# Mutating a minibinder against an AsnC/Lrp ligand binding domain protein

The starting design is a 90-residue minibinder for which modelling finds no definite resting place on its target. That target is a transcription regulator AsnC/Lrp ligand binding domain-containing protein from unclassified Candidatus Altiarchaeales, and the sequence used here may be just one domain of it. All structures and changes in binding are computed rather than measured.

Target sequence: MCGINNAYVLVKTSGSAAIDVLDKIRKMEGVKEASGVYGNYDIVVRVESEDVADMVIRKIRTLKGIVDTNTLIVAF

Starting binder sequence: GEEERIREILDRVEEIVRREPRLRGYRRDIEELRRFIKLLRLTKLEIVDKKGRRVPAYVIEPKDKSLRGILPNIGMEEDKIVLGYNIDAQ

Co-folded model of the target and the binder:
């Protein structure tokens, strides 16, 4: 499918930054769902974008408080 | 345990990939993950799907971040495959 891609971005935040990061992510264009999670990551983001890499690299990963991301492009 | 759960998920993913011609290229990825299964972990998530339902999803991923660019990620939401390309490696 050319055009819009679906992806899940798994986000690890520093210390107590999760709430601030989550608030900022939820305001981003292309973010369809974002929620806190337990375990190896702190936030899961579902995005729909024509350029997921740009969104992740330029918009998500640049937020203060993010220490790591792992992006999974949905295959169908 | 965890290894058995990973193997069960890989079995289901392989069945889906076998039936869908567009996904045949992932057969090698699945076999590679089976070969290195001890280096993998299973990450369980709760996501909200397009229909607004809270559903479990599973991600098979390398235990070590240094392997993200080497081994693929494979995930599964109940009735569909979430295949990972680690665009964050580098």
């Amino acid at each position: 499918m050319c055009g819009i891609n679906n992806a899940y971005v798994l986000v690890k935040t520093s210390g107590s930054a999760a709430i601030d990061v989550l608030d900022k992510i939820r305001k981003m264009e292309g973010v369809k769902e974002a929620s806190g999670v337990y375990g190896n990551y702190d936030i899961v983001v579902r995005v729909e974008s024509e350029d997921v890499a740009d969104m992740v690299i330029r918009k998500i990963r640049t937020l203060k408080g993010i220490v790591d991301t792992n992006t999974l492009i949905v295959a169908f | 345990g965890e290894e058995e759960r990973i193997r069960e998920i890989l079995d289901r993913v392989e069945e889906i990939v076998r039936r869908e011609p567009r996904l045949r290229g992932y057969r090698r990825d699945i076999e590679e993950l089976r070969r290195f299964i001890k280096l993998l972990r299973l990450t369980k998530l709760e996501i909200v799907d397009k229909k607004g339902r809270r559903v479990p999803a599973y991600v098979i991923e390398p235990k070590d971040k240094s392997l993200r660019g080497i081994l693929p990620n494979i995930g599964m939401e109940e009735d569909k495959i979430v295949l990972g390309y680690n665009i964050d490696a580098q």

Each mutant is made from the working design, meaning the best design so far, and is compared with it. Mutations are always in the binder.

## G75L

Under G75L, the predicted affinity of the binder moves upward. Position 75 lies in the binder's third strand, where glycine offers no side chain to the target. With leucine there, the binder takes up a defined pose, and Leu75 rests against the target's Tyr8.

A branched hydrocarbon is a good partner for an aromatic ring, and leucine also suits a strand better than flexible glycine does. Either effect could explain the gain. The G75L mutant becomes the working design.

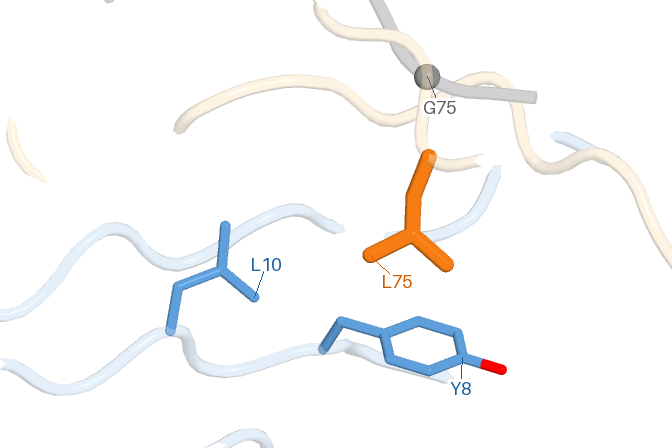
G75L beside target Tyr8 and Leu10, with the old residue in gray, the new side chain in orange and the target's residues in blue. Here and below, any dashes link polar atoms that lie close in one sampled model; the text counts only contacts that most of the models share.

## R68K

The binder bearing R68K is predicted to stick to the target less well than the working design. Arg68, in the binder's third helix, forms a salt bridge with target Asp68, hydrogen bonds to the backbone of target Thr69 and lies against target Asn70. With lysine, the model no longer places the binder reliably.

Lysine keeps the positive charge, so charge alone seems insufficient. Arginine's flat guanidinium group can donate hydrogen bonds to several partners across a wider span, which probably suits this site. Arg68 stays.

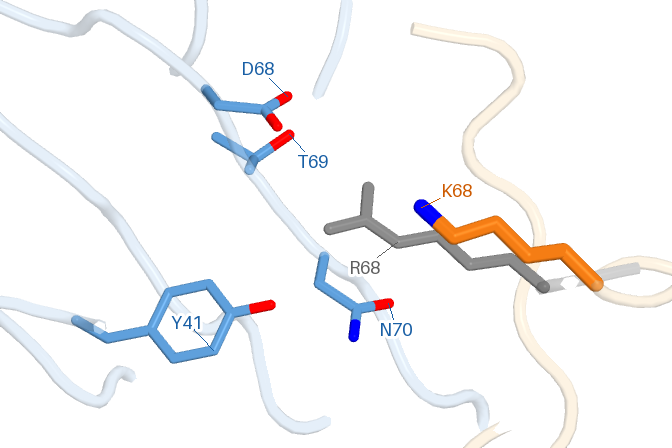
R68K with target Tyr41, Asp68, Thr69 and Asn70.

## V17W

In the calculations, V17W appears to compromise binding. Val17, in the binder's first helix, touches Phe76, the last residue of the target sequence. The tryptophan mutant has no dependable pose, so its contacts cannot be read.

A plausible explanation is that the large indole ring does not fit the space valine occupies, crowding either the target or the binder's own fold. Valine is retained.

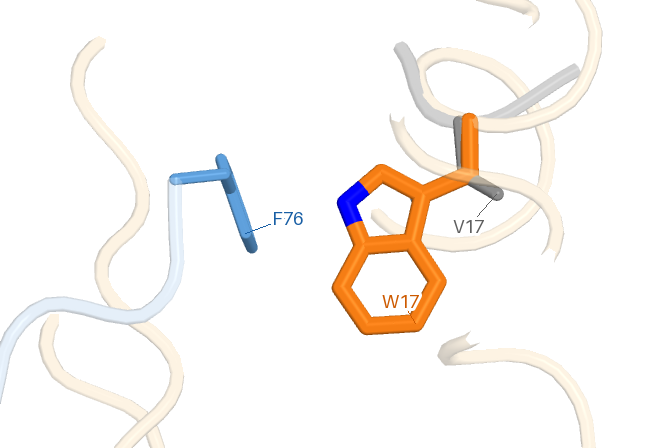
V17W with target Phe76.

## V48W

The thing to know about V48W is that it leaves the predicted strength of the interaction about where it was. Val48, in the binder's first strand, makes a backbone hydrogen bond with target Gly36 and leans on target Tyr38. Trp48 instead meets target Tyr8, Glu33, Ala34, Ser35, Val44 and Arg46, and the pose shifts.

Binder Ile16 now reaches target Phe76, while binder Thr43 hydrogen bonds to target Asn40 and touches Tyr41. In exchange, binder Tyr26 leaves target Phe76, binder Leu45 leaves target Tyr41, and binder Glu46 loses its backbone bond to target Tyr38. The gains and losses seem to cancel, and the mutation is not kept.

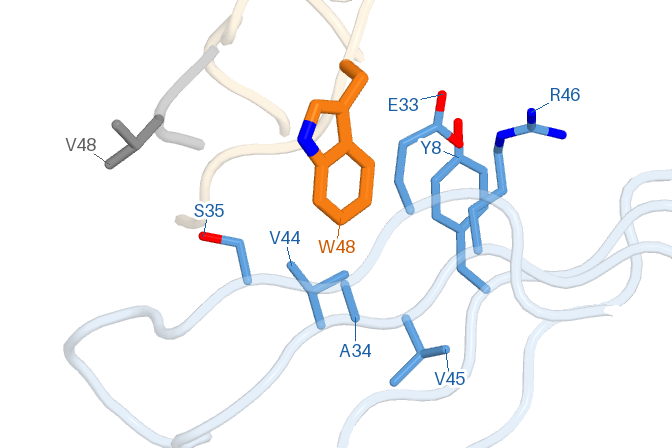
V48W, with the old binder laid onto the new pose, beside target Tyr8, Glu33, Ala34, Ser35, Val44, Val45 and Arg46.

## I47Q

Under I47Q, the computed affinity hardly moves. Ile47, in the binder's first strand, sits against target Val37, and glutamine maintains that contact, perhaps through its methylene groups. The neighboring binder residue Val48 loses its backbone bond to target Gly36 and its contact with target Tyr38.

The contacts do not explain why these losses cost so little. The working design keeps Ile47.

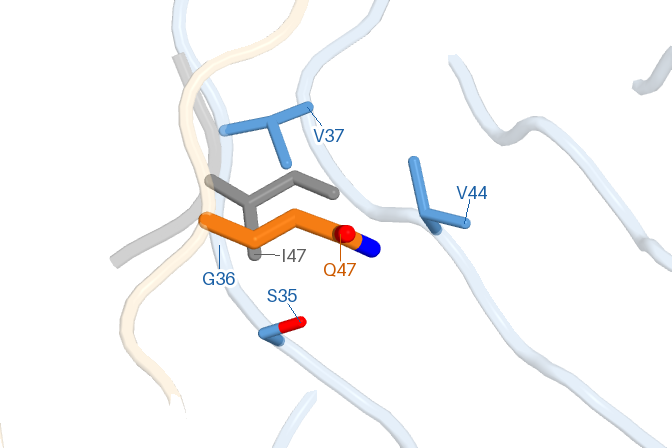
I47Q with target Ser35, Gly36, Val37 and Val44.

## L75F

The binder bearing L75F is expected to hold the target about as well as the working design. Phenylalanine lies against target Tyr8, as leucine does at this third-strand position. Elsewhere, binder Ile16 gains contact with target Phe76 and binder Arg68 gains a hydrogen bond to target Tyr41, without a clear benefit.

Taken with G75L, this suggests that position 75 benefits from a sizeable hydrophobic side chain, whether aliphatic or aromatic. Leu75 is carried forward.

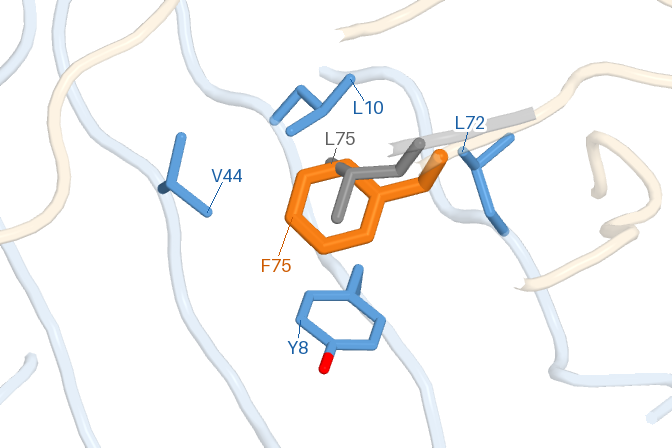
L75F with target Tyr8, Leu10, Val44 and Leu72.

## Y26M

According to the model, Y26M appears to impair binding. Tyr26, in the binder's second helix, covers target Ala75 and Phe76. With methionine in its place, the binder's position becomes uncertain.

Methionine is hydrophobic, but it is narrow and flexible. The end of the target's strand may need the broad, rigid surface of a ring. Tyr26 remains.

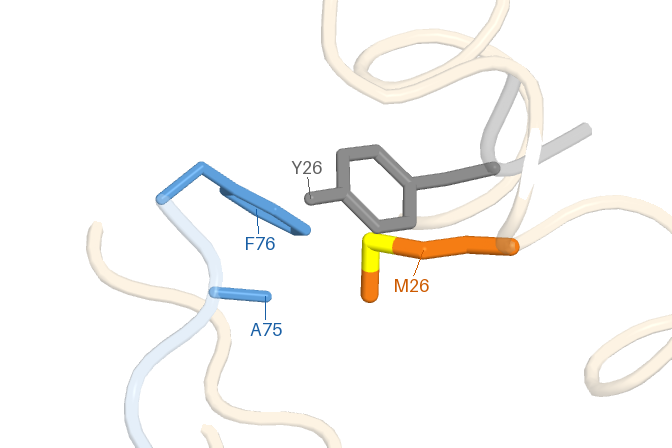
Y26M with target Ala75 and Phe76.

## Y85F

The main point about Y85F is that it weakens the modelled interaction. Tyr85, in the binder's fourth strand, pairs through its backbone with target Ile73 and rests on target Ala75. The phenylalanine mutant does not settle into a trustworthy pose.

Only a hydroxyl group is removed, and it has no identified hydrogen bond to the target, so the contacts leave the result unexplained. The hydroxyl might support the binder's fold or suit a partly exposed site. Tyrosine is kept.

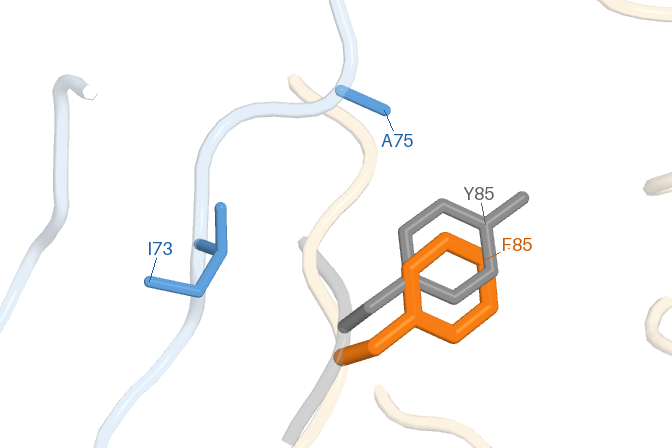
Y85F with target Ile73 and Ala75.

## N73Q

Under N73Q, the predicted affinity rises sharply. Asn73, in the binder's third strand, touches target Leu72. Gln73 preserves this contact and adds a hydrogen bond to target Asn70, while binder Arg68 gains one to target Tyr41.

Glutamine carries the same amide as asparagine on a chain one methylene longer, which probably brings target Asn70 within reach. The extra Arg68 bond also appears in L75F without a clear gain, so the glutamine's own bond is the likelier cause. The working design is now N73Q/G75L.

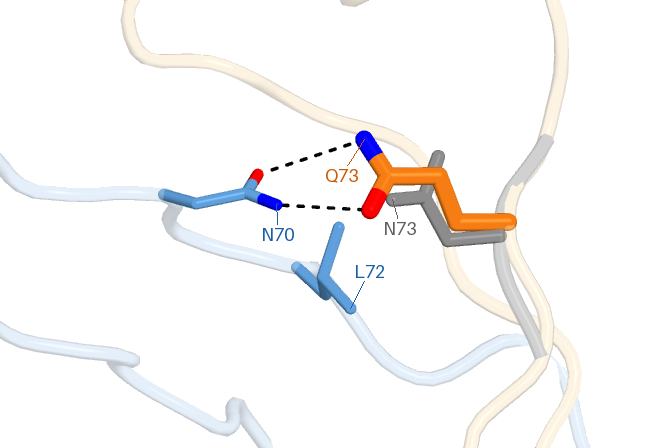
N73Q with target Asn70 and Leu72.

## R68N

The binder bearing R68N is predicted to grip the target less well than the working design. From the third helix, binder Arg68 now engages target Tyr41, Asp68, Thr69 and Asn70, whereas asparagine makes no lasting contact. Farther away, binder Ile47 moves from target Val37 to Val44, binder Leu45 takes up target Val37, and binder Val59 leaves target Leu10.

Asparagine is short and uncharged. Together with R68K, the result suggests that this site calls for arginine's combination of reach, charge and hydrogen bond donors. The mutation is discarded.

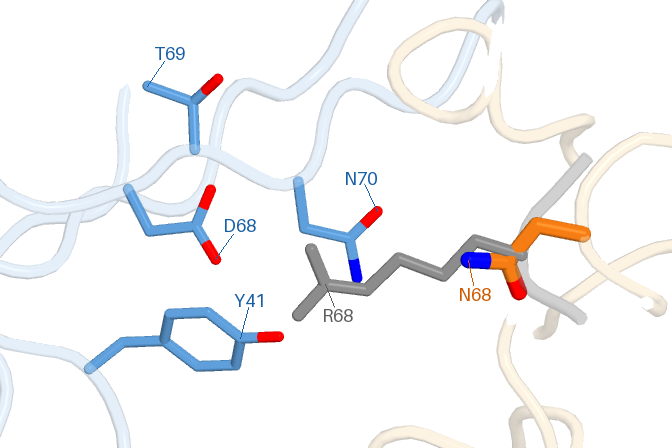
R68N with target Tyr41, Asp68, Thr69 and Asn70.

## E46V

In the prediction, E46V appears to be neutral. Glu46, in the binder's first strand, forms a backbone hydrogen bond with target Tyr38 and also packs against it. Valine does both as well.

Backbone pairing requires no particular side chain, and valine is comfortable in strands, so the negative charge seems dispensable. With nothing gained, Glu46 stays.

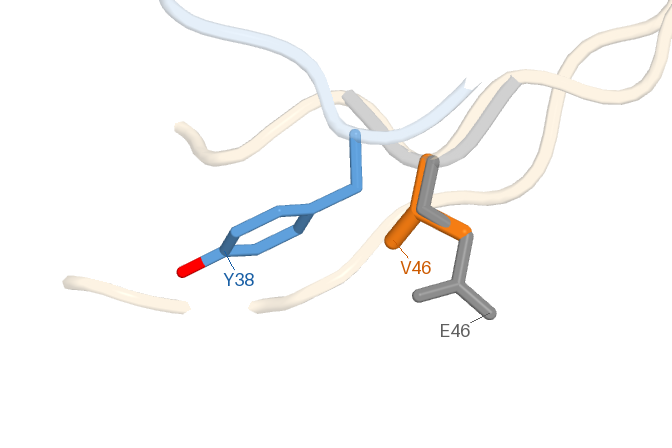
E46V with target Tyr38.

## I16Y

What matters about I16Y is that it leaves computed binding essentially unchanged. Ile16, in the binder's first helix, only grazes target Phe76, while tyrosine makes fuller contact with it.

Binder Val17 and Tyr26 already lie against that ring, so another partner may have little to add. The mutation is not adopted.

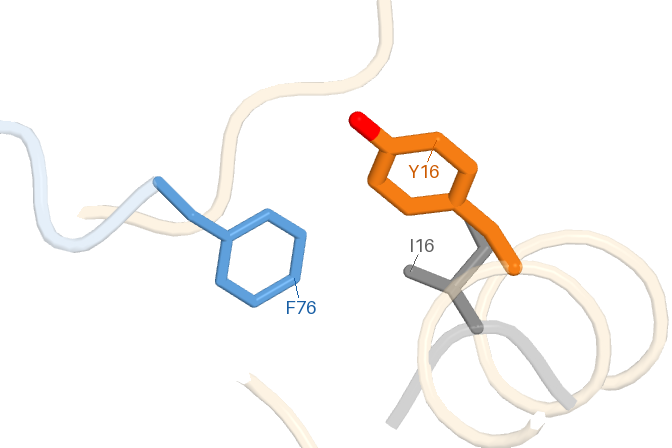
I16Y with target Phe76.

## Y85R

Under Y85R, the modelled affinity falls. Arginine retains the fourth strand's backbone bond to target Ile73 but loses tyrosine's contact with target Ala75. Farther along, binder Ile87 loses its backbone bond to target Thr71, and binder Asp88 no longer rests against target Asn70.

Tyrosine may help hold this stretch in position. Since neither phenylalanine nor arginine substitutes for it, both the ring and its hydroxyl seem to matter. Tyr85 is retained.

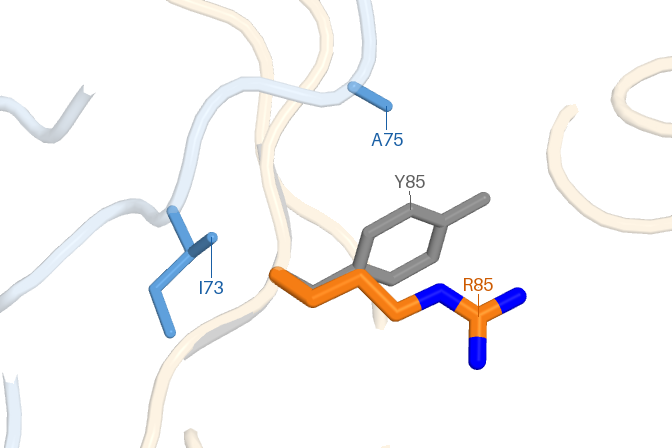
Y85R with target Ile73 and Ala75.

## K80E

The binder bearing K80E is expected to stick more weakly than the working design. Lys80, in the binder's fourth strand, hydrogen bonds to target Tyr8, but glutamate finds no steady partner. Binder Glu46 and Val48 also lose their backbone bonds to target Tyr38 and Gly36, respectively. Binder Ile47 moves to target Val44, with binder Leu45 replacing it on target Val37.

Glutamate is shorter, oppositely charged and unable to donate lysine's hydrogen bond. Any of these differences could disturb how the binder sits. Lys80 is kept.

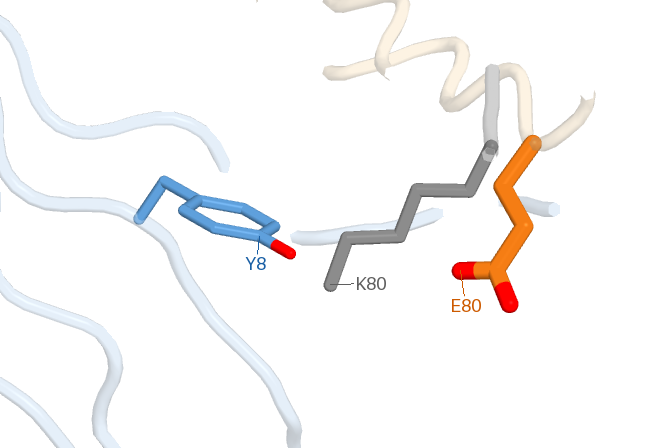
K80E with target Tyr8.

## N86V

As modelled, N86V appears to compromise binding. Asn86, in the binder's fourth strand, hydrogen bonds to target Asn70, whereas valine merely brushes target Asn70, Thr71 and Leu72. Binder Asp88, in the following loop, loses its contact with target Asn70 and its hydrogen bonds to target Thr69 and the Thr71 backbone.

Valine favors strands, but its side chain cannot hydrogen bond. The amide probably both engages the target and positions the loop. Asn86 remains.

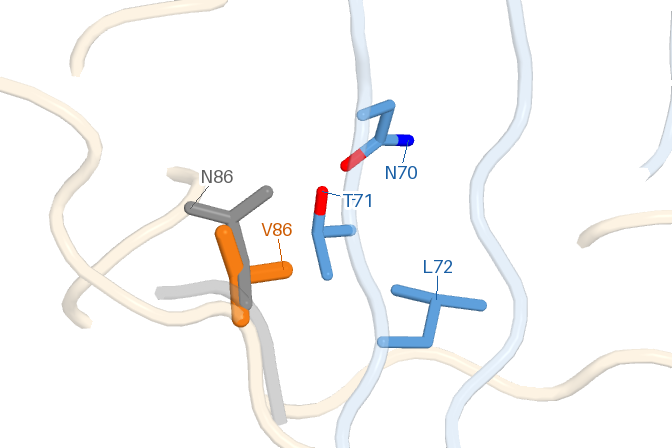
N86V with target Asn70, Thr71 and Leu72.

## E77L

The thing to know about E77L is that it greatly strengthens the predicted interaction. Glu77, in the binder's third strand, scarcely reaches target Tyr8, while leucine packs against it. Binder Leu45 also replaces Ile47 on target Val37, although that exchange occurs in R68N and K80E too and is unlikely to explain the gain alone.

Alternate residues of a strand point the same way, so binder Leu75 and Leu77 can form one hydrophobic surface for the ring. Removing a charge that is costly to bury may help as well. E77L joins the working design.

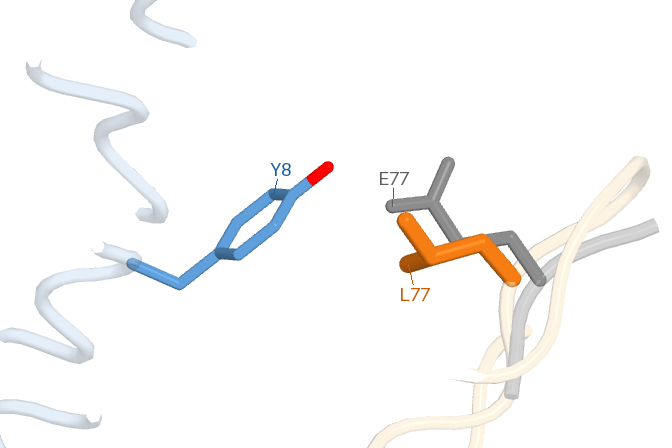
E77L with target Tyr8.

## N73Q/G75L/E77L

The best design overall carries N73Q/G75L/E77L. It is predicted to bind far better than the starting design, and its interface is modelled with confidence.

Final binder sequence: GEEERIREILDRVEEIVRREPRLRGYRRDIEELRRFIKLLRLTKLEIVDKKGRRVPAYVIEPKDKSLRGILPQILMLEDKIVLGYNIDAQ

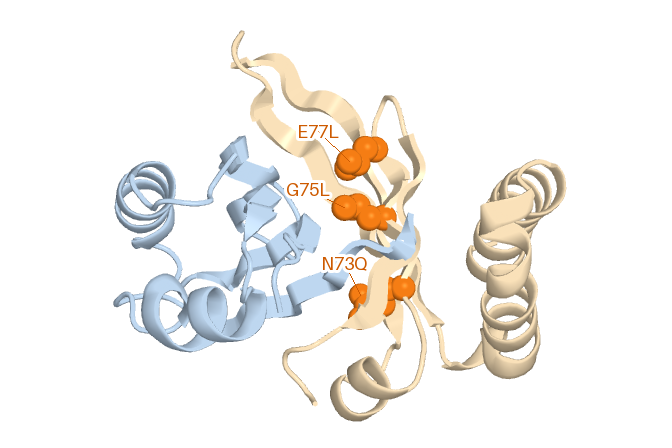
The whole final complex, with the target in pale blue, the binder in pale orange and the side chains that differ from the start as orange spheres.

## What this target wants from a binder

The predictions favor a binder that pairs with two target strands. Binder Glu46 and Val48 make backbone bonds to target Tyr38 and Gly36, while binder Leu83, Tyr85 and Ile87 pair along the target from Thr71 to Phe76. The first stretch tolerates the substitutions tried at binder positions 46 to 48, whereas the second prefers tyrosine at 85.

Around target Tyr8, the predictions favor hydrophobic side chains, with leucine or phenylalanine at binder position 75 and leucine at 77, alongside a hydrogen bond from binder Lys80. The target's polar patch of Asp68, Thr69 and Asn70 is best served by binder Arg68 and by amides of suitable reach, Gln73 and Asn86. At target Ala75 and Phe76, the favored partners include the ring of binder Tyr26 and the compact Val17.

The changes the predictions advise against are tryptophan at binder position 17, charge reversal at 80, loss of the amide at 86 and replacement of Tyr26, Arg68 or Tyr85, even by seemingly similar residues. Larger rings at binder positions 16, 48 and 75 bring no clear predicted benefit. The computed gains come from modest side chains that suit their partners: leucines against an aromatic ring, and an amide long enough to reach another amide.